# Nanobody designs against a HEAT repeat-containing protein from Myroides guanonis

Target sequence: MLLRWAIGNTIYITITEDDVEQILHIIQDKENGMSRQMFVAALGKTTSGKAEDVLIKLLDDDEVVVQALEALCRMKSKKSIEKILTLINHPKALVKKEAQKVLKKLS

Starting nanobody, numbered sequentially along the chain: EVQLVESGGGQVETGGSLRLSCQASGSLDDLAVVAWFRQRPGKEREFVATILIGPGTITYGSSVKGRFTISRDNAKSTVYLQMNSLKPEDTAVYYCYALAEDSESWGQGTQVTVSS

The two are predicted to dock like this:
């Protein structure tokens, strides 16, 4: 846990497009739990369409939804707008507020 | 707080058309998002169509794409939903939604009923 979190912080700083496939394996393994958050955020610094698609699916994952929203916003993802709009009805106020913030930034 | 006034609902036969209007109390340029949602009988409210005001980006829900068209008239502070090729499954209360910098607003809804 602590080692994976420390690696996540380092990858956020140093990520390149070559790192995308390895990061996708880490973030899609739900047993990694919340330690995935910095890996998810780091994908926002890439231009990968495959990463964009995975991030959109991660909007259903409450452990990382905020980081997925941030990453999609950084990517300026237009593809994600429909899914993000479904989150304005989300029961958790933090998720609703983050979705609204992203919609405003994409606008 | 932006107020939204919806109009244009009613009853129409399958295959028919309706145009909904959502008039905002202020300039559309002060909004980030204007969207249409609907609530079908016994279902949760669902996304229909949206315009992101700044870039002009338009997105449709999959069940209405190709049949519905969202548009705006800045001079009238109005967003429209043109609904063509209507089906009984489109029967719902349609709601206008607006997101501004510091607030969100919902209209009171307008009923659309599509008969067989």
């Amino acid at each position: 846990m602590l080692l994976r979190w420390a690696i996540g912080n380092t990858i956020y700083i140093t990520i390149t497009e070559d790192d995308v496939e390895q990061i996708l394996h880490i973030i899609q393994d739900k047993e990694n739990g919340m330690s995935r958050q910095m890996f998810v955020a780091a994908l926002g610094k890439t231009t990968s369409g495959k990463a964009e698609d995975v991030l959109i699916k991660l909007l259903d994952d409450d452990e990382v939804v905020v980081q997925a929203l941030e990453a999609l916003c950084r990517m300026k993802s237009k593809k994600s707008i429909e899914k993000i709009l479904t989150l304005i009805n989300h029961p958790k106020a933090l998720v609703k507020k983050e979705a609204q913030k992203v919609l405003k930034k994409l606008s | 707080e932006v107020q939204l006034v919806e109009s244009g609902g009613g009853q129409v036969e399958t295959g028919g058309s309706l145009r909904l209007s959502c008039q905002a109390s202020g300039s559309l340029d002060d909004l980030a998002v204007v969207a249409w949602f609907r609530q079908r009988p016994g279902k949760e409210r669902e996304f229909v169509a949206t315009i992101l005001i700044g870039p002009g980006t338009i997105t449709y829900g999959s069940s209405v794409k190709g049949r519905f068209t969202i548009s705006r008239d800045n001079a009238k502070s109005t967003v429209y939903l043109q609904m063509n090729s209507l089906k009984p499954e489109d029967t719902a209360v349609y709601y206008c939604y607006a997101l501004a910098e510091d607030s969100e607003s919902w209209g009171q809804g307008t009923q659309v009923t599509v008969s067989s």

All structures and binding effects here come from computation, and none is an experimental result.

## Design 1: T50D

Replacing T50 in the binder's CDR2 with aspartate greatly reduces predicted binding. Threonine rests against target L85, whereas the variant has no reliable docked arrangement. A negative charge is probably costly beside this hydrophobic side chain. The starting design remains the baseline.

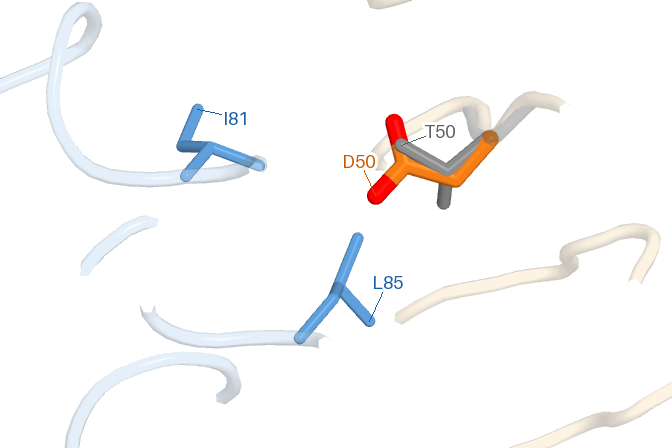
T50D overlaid on the baseline pose near target I81 and L85, with the old side chain gray, the new one orange and target residues blue. Dashes in these pictures mark polar contacts in a single prediction; the description keeps to bonds found in a majority of the models.

## Design 2: G54H, Y97F, A100R

Together, G54H in CDR2 and Y97F and A100R in CDR3 score far below the baseline. Originally, binder G54 makes a backbone hydrogen bond to target S107, Y97 lies against target I88, and A100 grazes target K104. The variant cannot be placed confidently, and no single replacement can be blamed. All three are dropped.

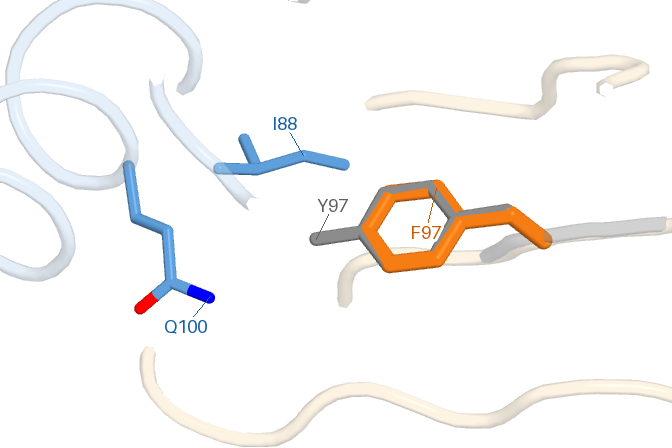
Y97F overlaid on the baseline pose, with target I88 and Q100.

## Design 3: T50N

With asparagine at binder position 50, predicted binding is improved. Both old and new side chains meet target L85, so the contacts do not explain the gain. Asparagine resembles aspartate in size but is neutral, which suggests that charge was the difficulty with T50D. This becomes the baseline.

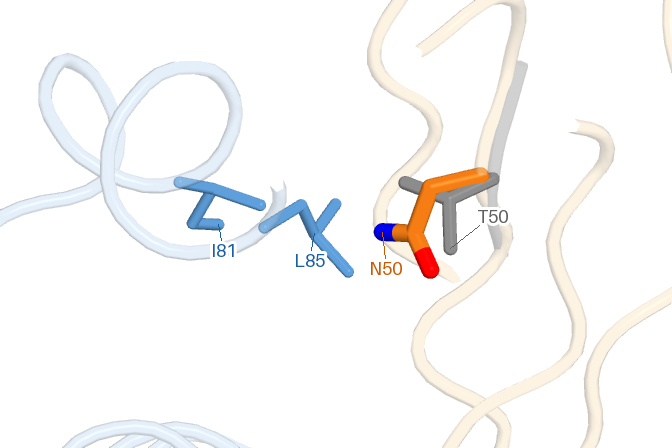
T50N beside target I81 and L85.

## Design 4: N50S, P55T, G56S

The modelled interaction gets stronger with N50S, P55T and G56S, all in CDR2. Binder N50 lay against target L85, while the smaller serine only brushes I81 and L85. T55 keeps proline's contact with target S107, and position 56 has no lasting contact in either form. The loop may sit more comfortably, but the credit cannot be divided. All three enter the baseline.

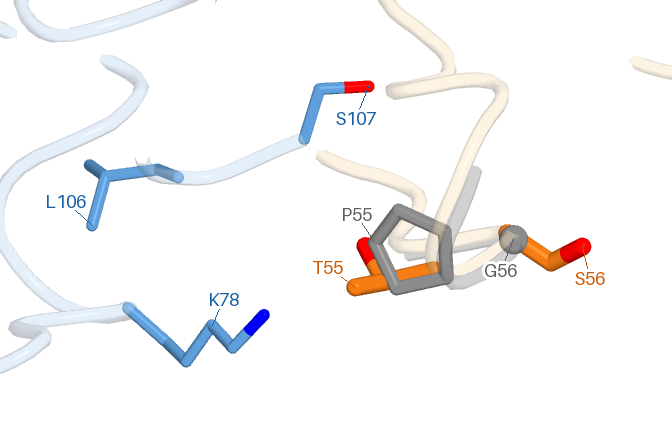
P55T and G56S, with target K78, L106 and S107.

## Design 5: E104D

Predicted binding is essentially unchanged by E104D in CDR3. Like glutamate, aspartate forms a salt bridge with target K96 and a hydrogen bond to target Q100. The carboxylate apparently reaches both partners despite the shorter side chain. The baseline keeps E104.

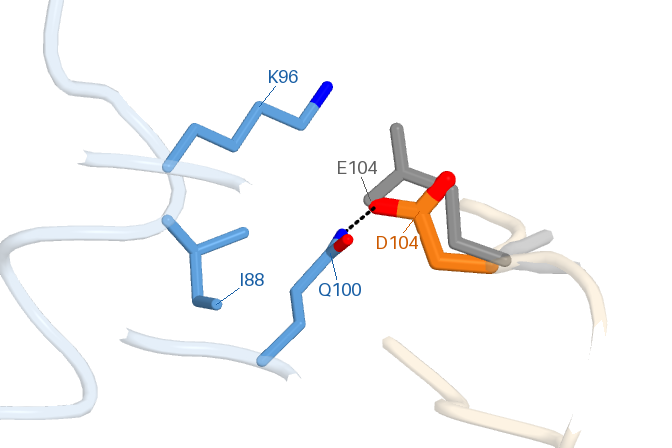
E104D with target I88, K96 and Q100.

## Design 6: T59A

T59A, in CDR2, is expected to hurt binding. Threonine touches target I81 and E82, whereas alanine touches E82 and L85, and binder T57 picks up I81. This rearrangement seemingly fails to make up for threonine's lost bulk and hydroxyl. T59 stays.

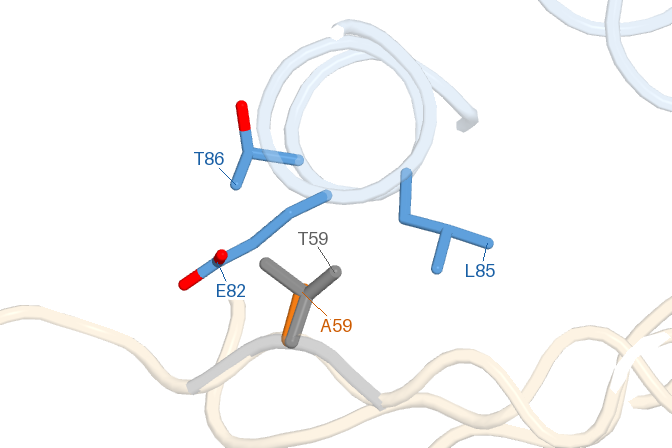
T59A with target E82, L85 and T86, the old binder overlaid on the new pose.

## Design 7: D29F, I58L, E104D

Combining D29F, I58L and E104D scores level with the baseline. Binder positions 29 in CDR1 and 58 in CDR2 make no persistent target contact before or after, and D104 again preserves the links to target K96 and Q100. Unaltered contacts fit the flat result, and nothing is carried forward.

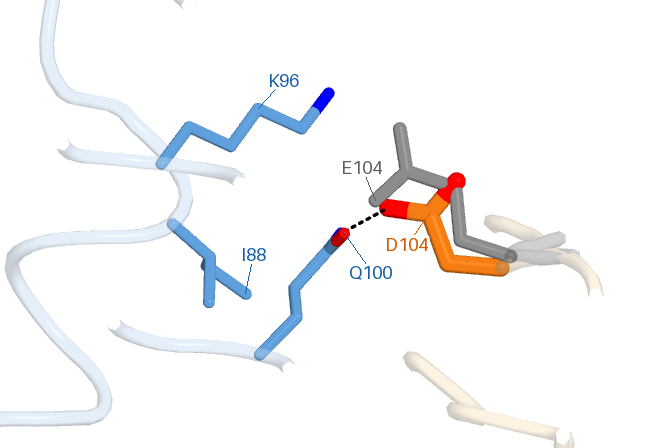
The E104D replacement near target I88, K96 and Q100.

## Design 8: S50L

Leucine in place of binder S50 makes the modelled interaction much weaker. Serine's light contact with target I81 and L85 gives way to an uncertain docking. Although leucine matches these hydrophobic neighbors chemically, it may be too bulky for the space. S50 is retained.

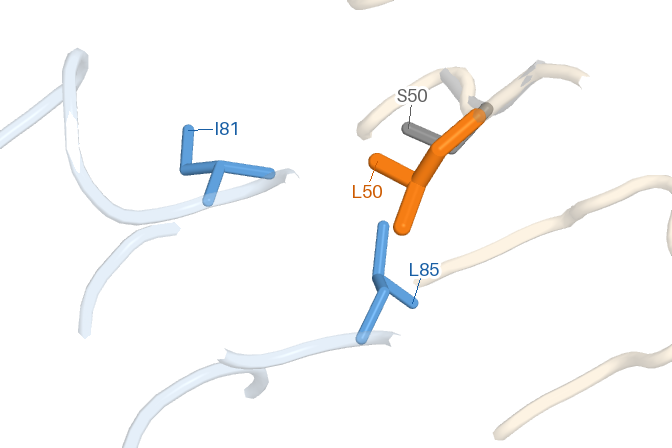
S50L overlaid on the baseline pose, with target I81 and L85.

## Design 9: D29F

On its own, D29F leaves predicted binding about the same. Neither aspartate nor phenylalanine engages the target consistently from this CDR1 position, which likely explains why so different a side chain matters so little. The baseline stands.

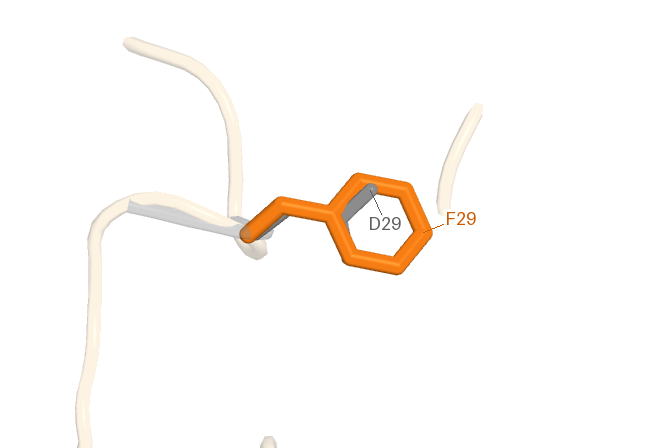
D29F, with no target residue close enough to draw.

## Design 10: A32L, V33L, L52H

Predicted binding falls sharply with A32L and V33L in CDR1 plus L52H in CDR2. In the baseline, binder A32 touches target K104 and hydrogen-bonds through its backbone to S107. Binder V33 skims target L85 and L103, and L52 nestles against I81, L106 and S107. The variant finds no dependable placement. Crowding or added polarity could be responsible, but the effects are inseparable, and the set is discarded.

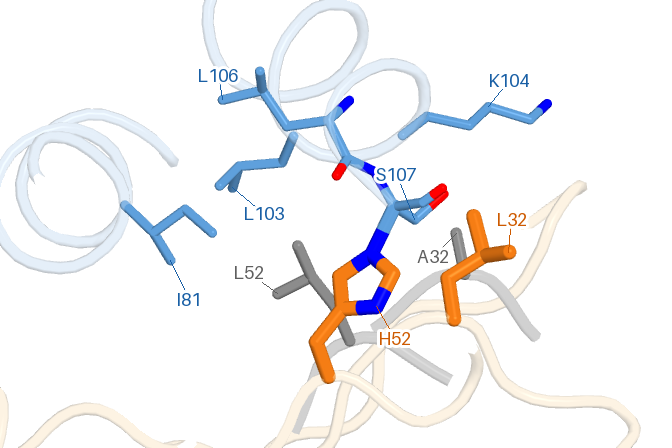
L52H and A32L with target I81, L103, K104, L106 and S107.

## Design 11: L99H

L99H, in CDR3, scores far below the baseline. Leucine lies along target Q100 and K104, whose side chains have nonpolar stretches behind their polar tips. With histidine, the complex cannot be modelled confidently. A polar ring may cover those stretches poorly, and L99 is kept.

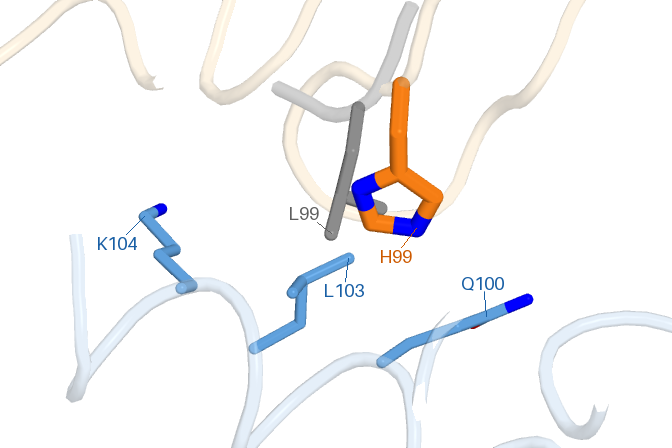
L99H near target Q100, L103 and K104.

## Design 12: L99F

Phenylalanine at binder position 99 is expected to hurt binding substantially. It keeps leucine's contact with target Q100 but exchanges K104 for L103. Binder E101 also trades its backbone hydrogen bond to target K104 for a salt bridge. Hydrophobicity alone appears insufficient, perhaps because the ring shifts the loop. The baseline is unchanged.

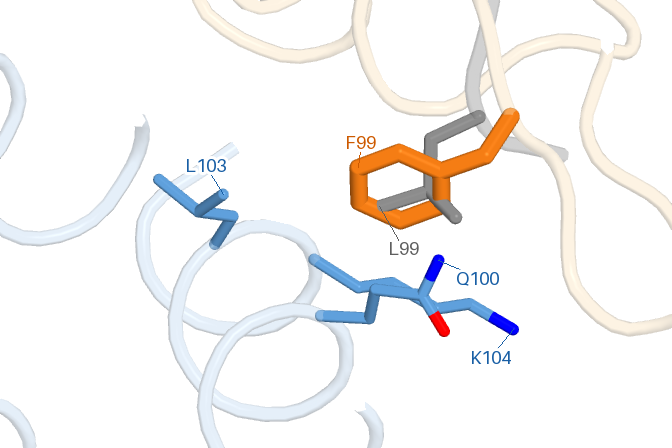
L99F with target Q100, L103 and K104.

## Design 13: A100I

Predicted binding is reduced by A100I in CDR3. Alanine just reaches target K104, while isoleucine holds no consistent contact. So small a loss hardly explains the result, though a branched side chain might disturb the loop between binder L99 and E101. A100 stays.

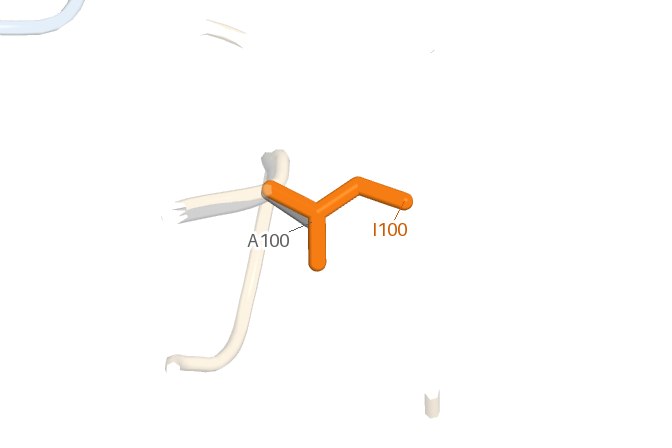
A100I, with no target residue near enough to show.

## Design 14: L99N

The modelled interaction gets much weaker with L99N. Binder L99's contacts with target Q100 and K104 give way to an unresolved pose. Asparagine is roughly leucine-shaped but polar, so, taken with histidine and phenylalanine, it suggests that both nonpolar character and shape matter here. Leucine remains.

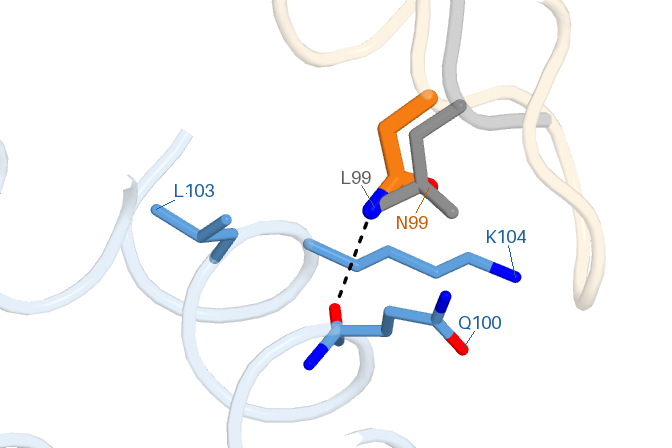
L99N beside target Q100, L103 and K104.

## Design 15: Y97F

Made alone, Y97F greatly reduces predicted binding. In the current baseline, binder Y97 both lies against target I88 and hydrogen-bonds to target Q100. Phenylalanine keeps only the I88 contact, and a new backbone hydrogen bond between binder S62 and target E82 does not compensate. The tyrosine hydroxyl therefore seems important, and Y97 is retained.

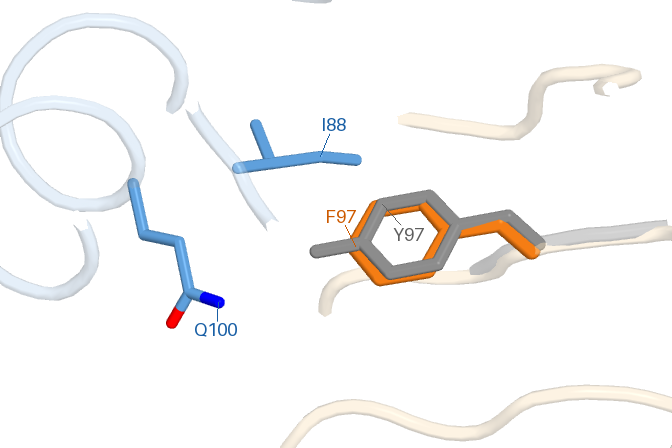
Y97F with target I88 and Q100.

## Design 16: Y97L

Y97L scores far below the baseline. Binder Y97 bridges target I88 and Q100, but leucine yields no trustworthy complex. It lacks the hydroxyl, as phenylalanine does, and also the ring, so it probably serves neither partner well. The replacement is dropped.

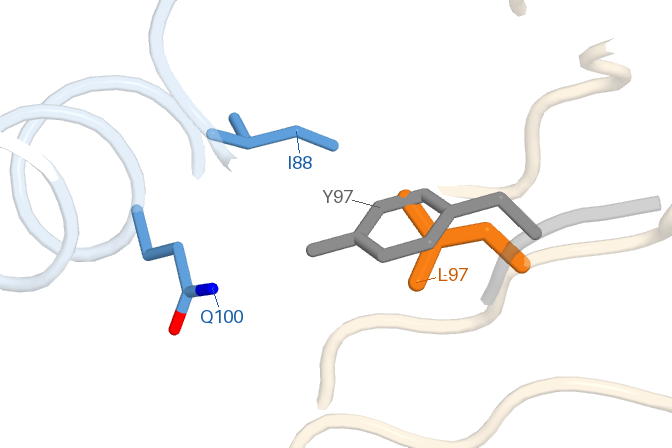
Y97L near target I88 and Q100.

## Design 17: L52F

L52F, in CDR2, brings a large drop in predicted binding. Phenylalanine touches the same target residues as leucine, I81, L106 and S107, but binder A32 and G54 both lose their backbone hydrogen bonds to S107. The larger ring plausibly pushes the target's chain end away from these loops. L52 stays.

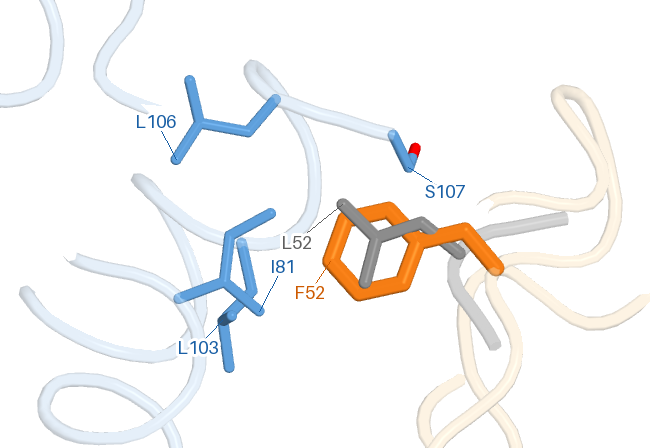
L52F with target I81, L103, L106 and S107.

## Final design

Design 4 is the best overall, differing from the start by T50S, P55T and G56S. Its predicted binding is greatly improved over the start, and the modelled interface is moderately confident.

Final sequence: EVQLVESGGGQVETGGSLRLSCQASGSLDDLAVVAWFRQRPGKEREFVASILIGTSTITYGSSVKGRFTISRDNAKSTVYLQMNSLKPEDTAVYYCYALAEDSESWGQGTQVTVSS

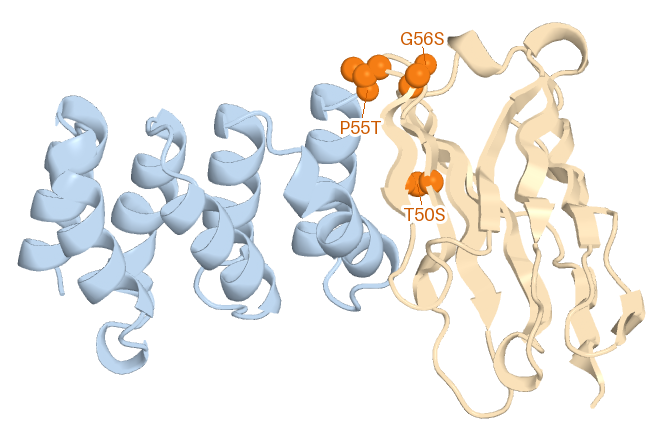
The final complex, with the target pale blue, the binder pale orange and side chains that differ from the start as orange spheres.

## What the predictions favor

The predictions favor close-fitting side chains against the target's helices, supported by specific hydrogen bonds. In CDR3, tyrosine at 97 covers target I88 and bonds to Q100, and leucine at 99 lies along target Q100 and K104. Either glutamate or aspartate at binder 104 pairs with target K96, and alanine is preferred to isoleucine at binder 100.

In CDR2, leucine at 52 fits against target I81 and L106, leaving the backbones of binder A32 and G54 able to bond to S107. Position 50 suits a compact, neutral, polar residue such as serine or asparagine. Binder T55 meets target S107, and T59 meets I81 and E82. Framework F47 contacts target E82 and L85, and framework W106 contacts I88, though neither was varied.

The models argue against aspartate or leucine at binder 50, phenylalanine at 52, alanine at 59, loss of the hydroxyl at 97, and polar or aromatic residues at 99. Adding a hydrophobic side chain away from the target, as at 29, brings no predicted benefit.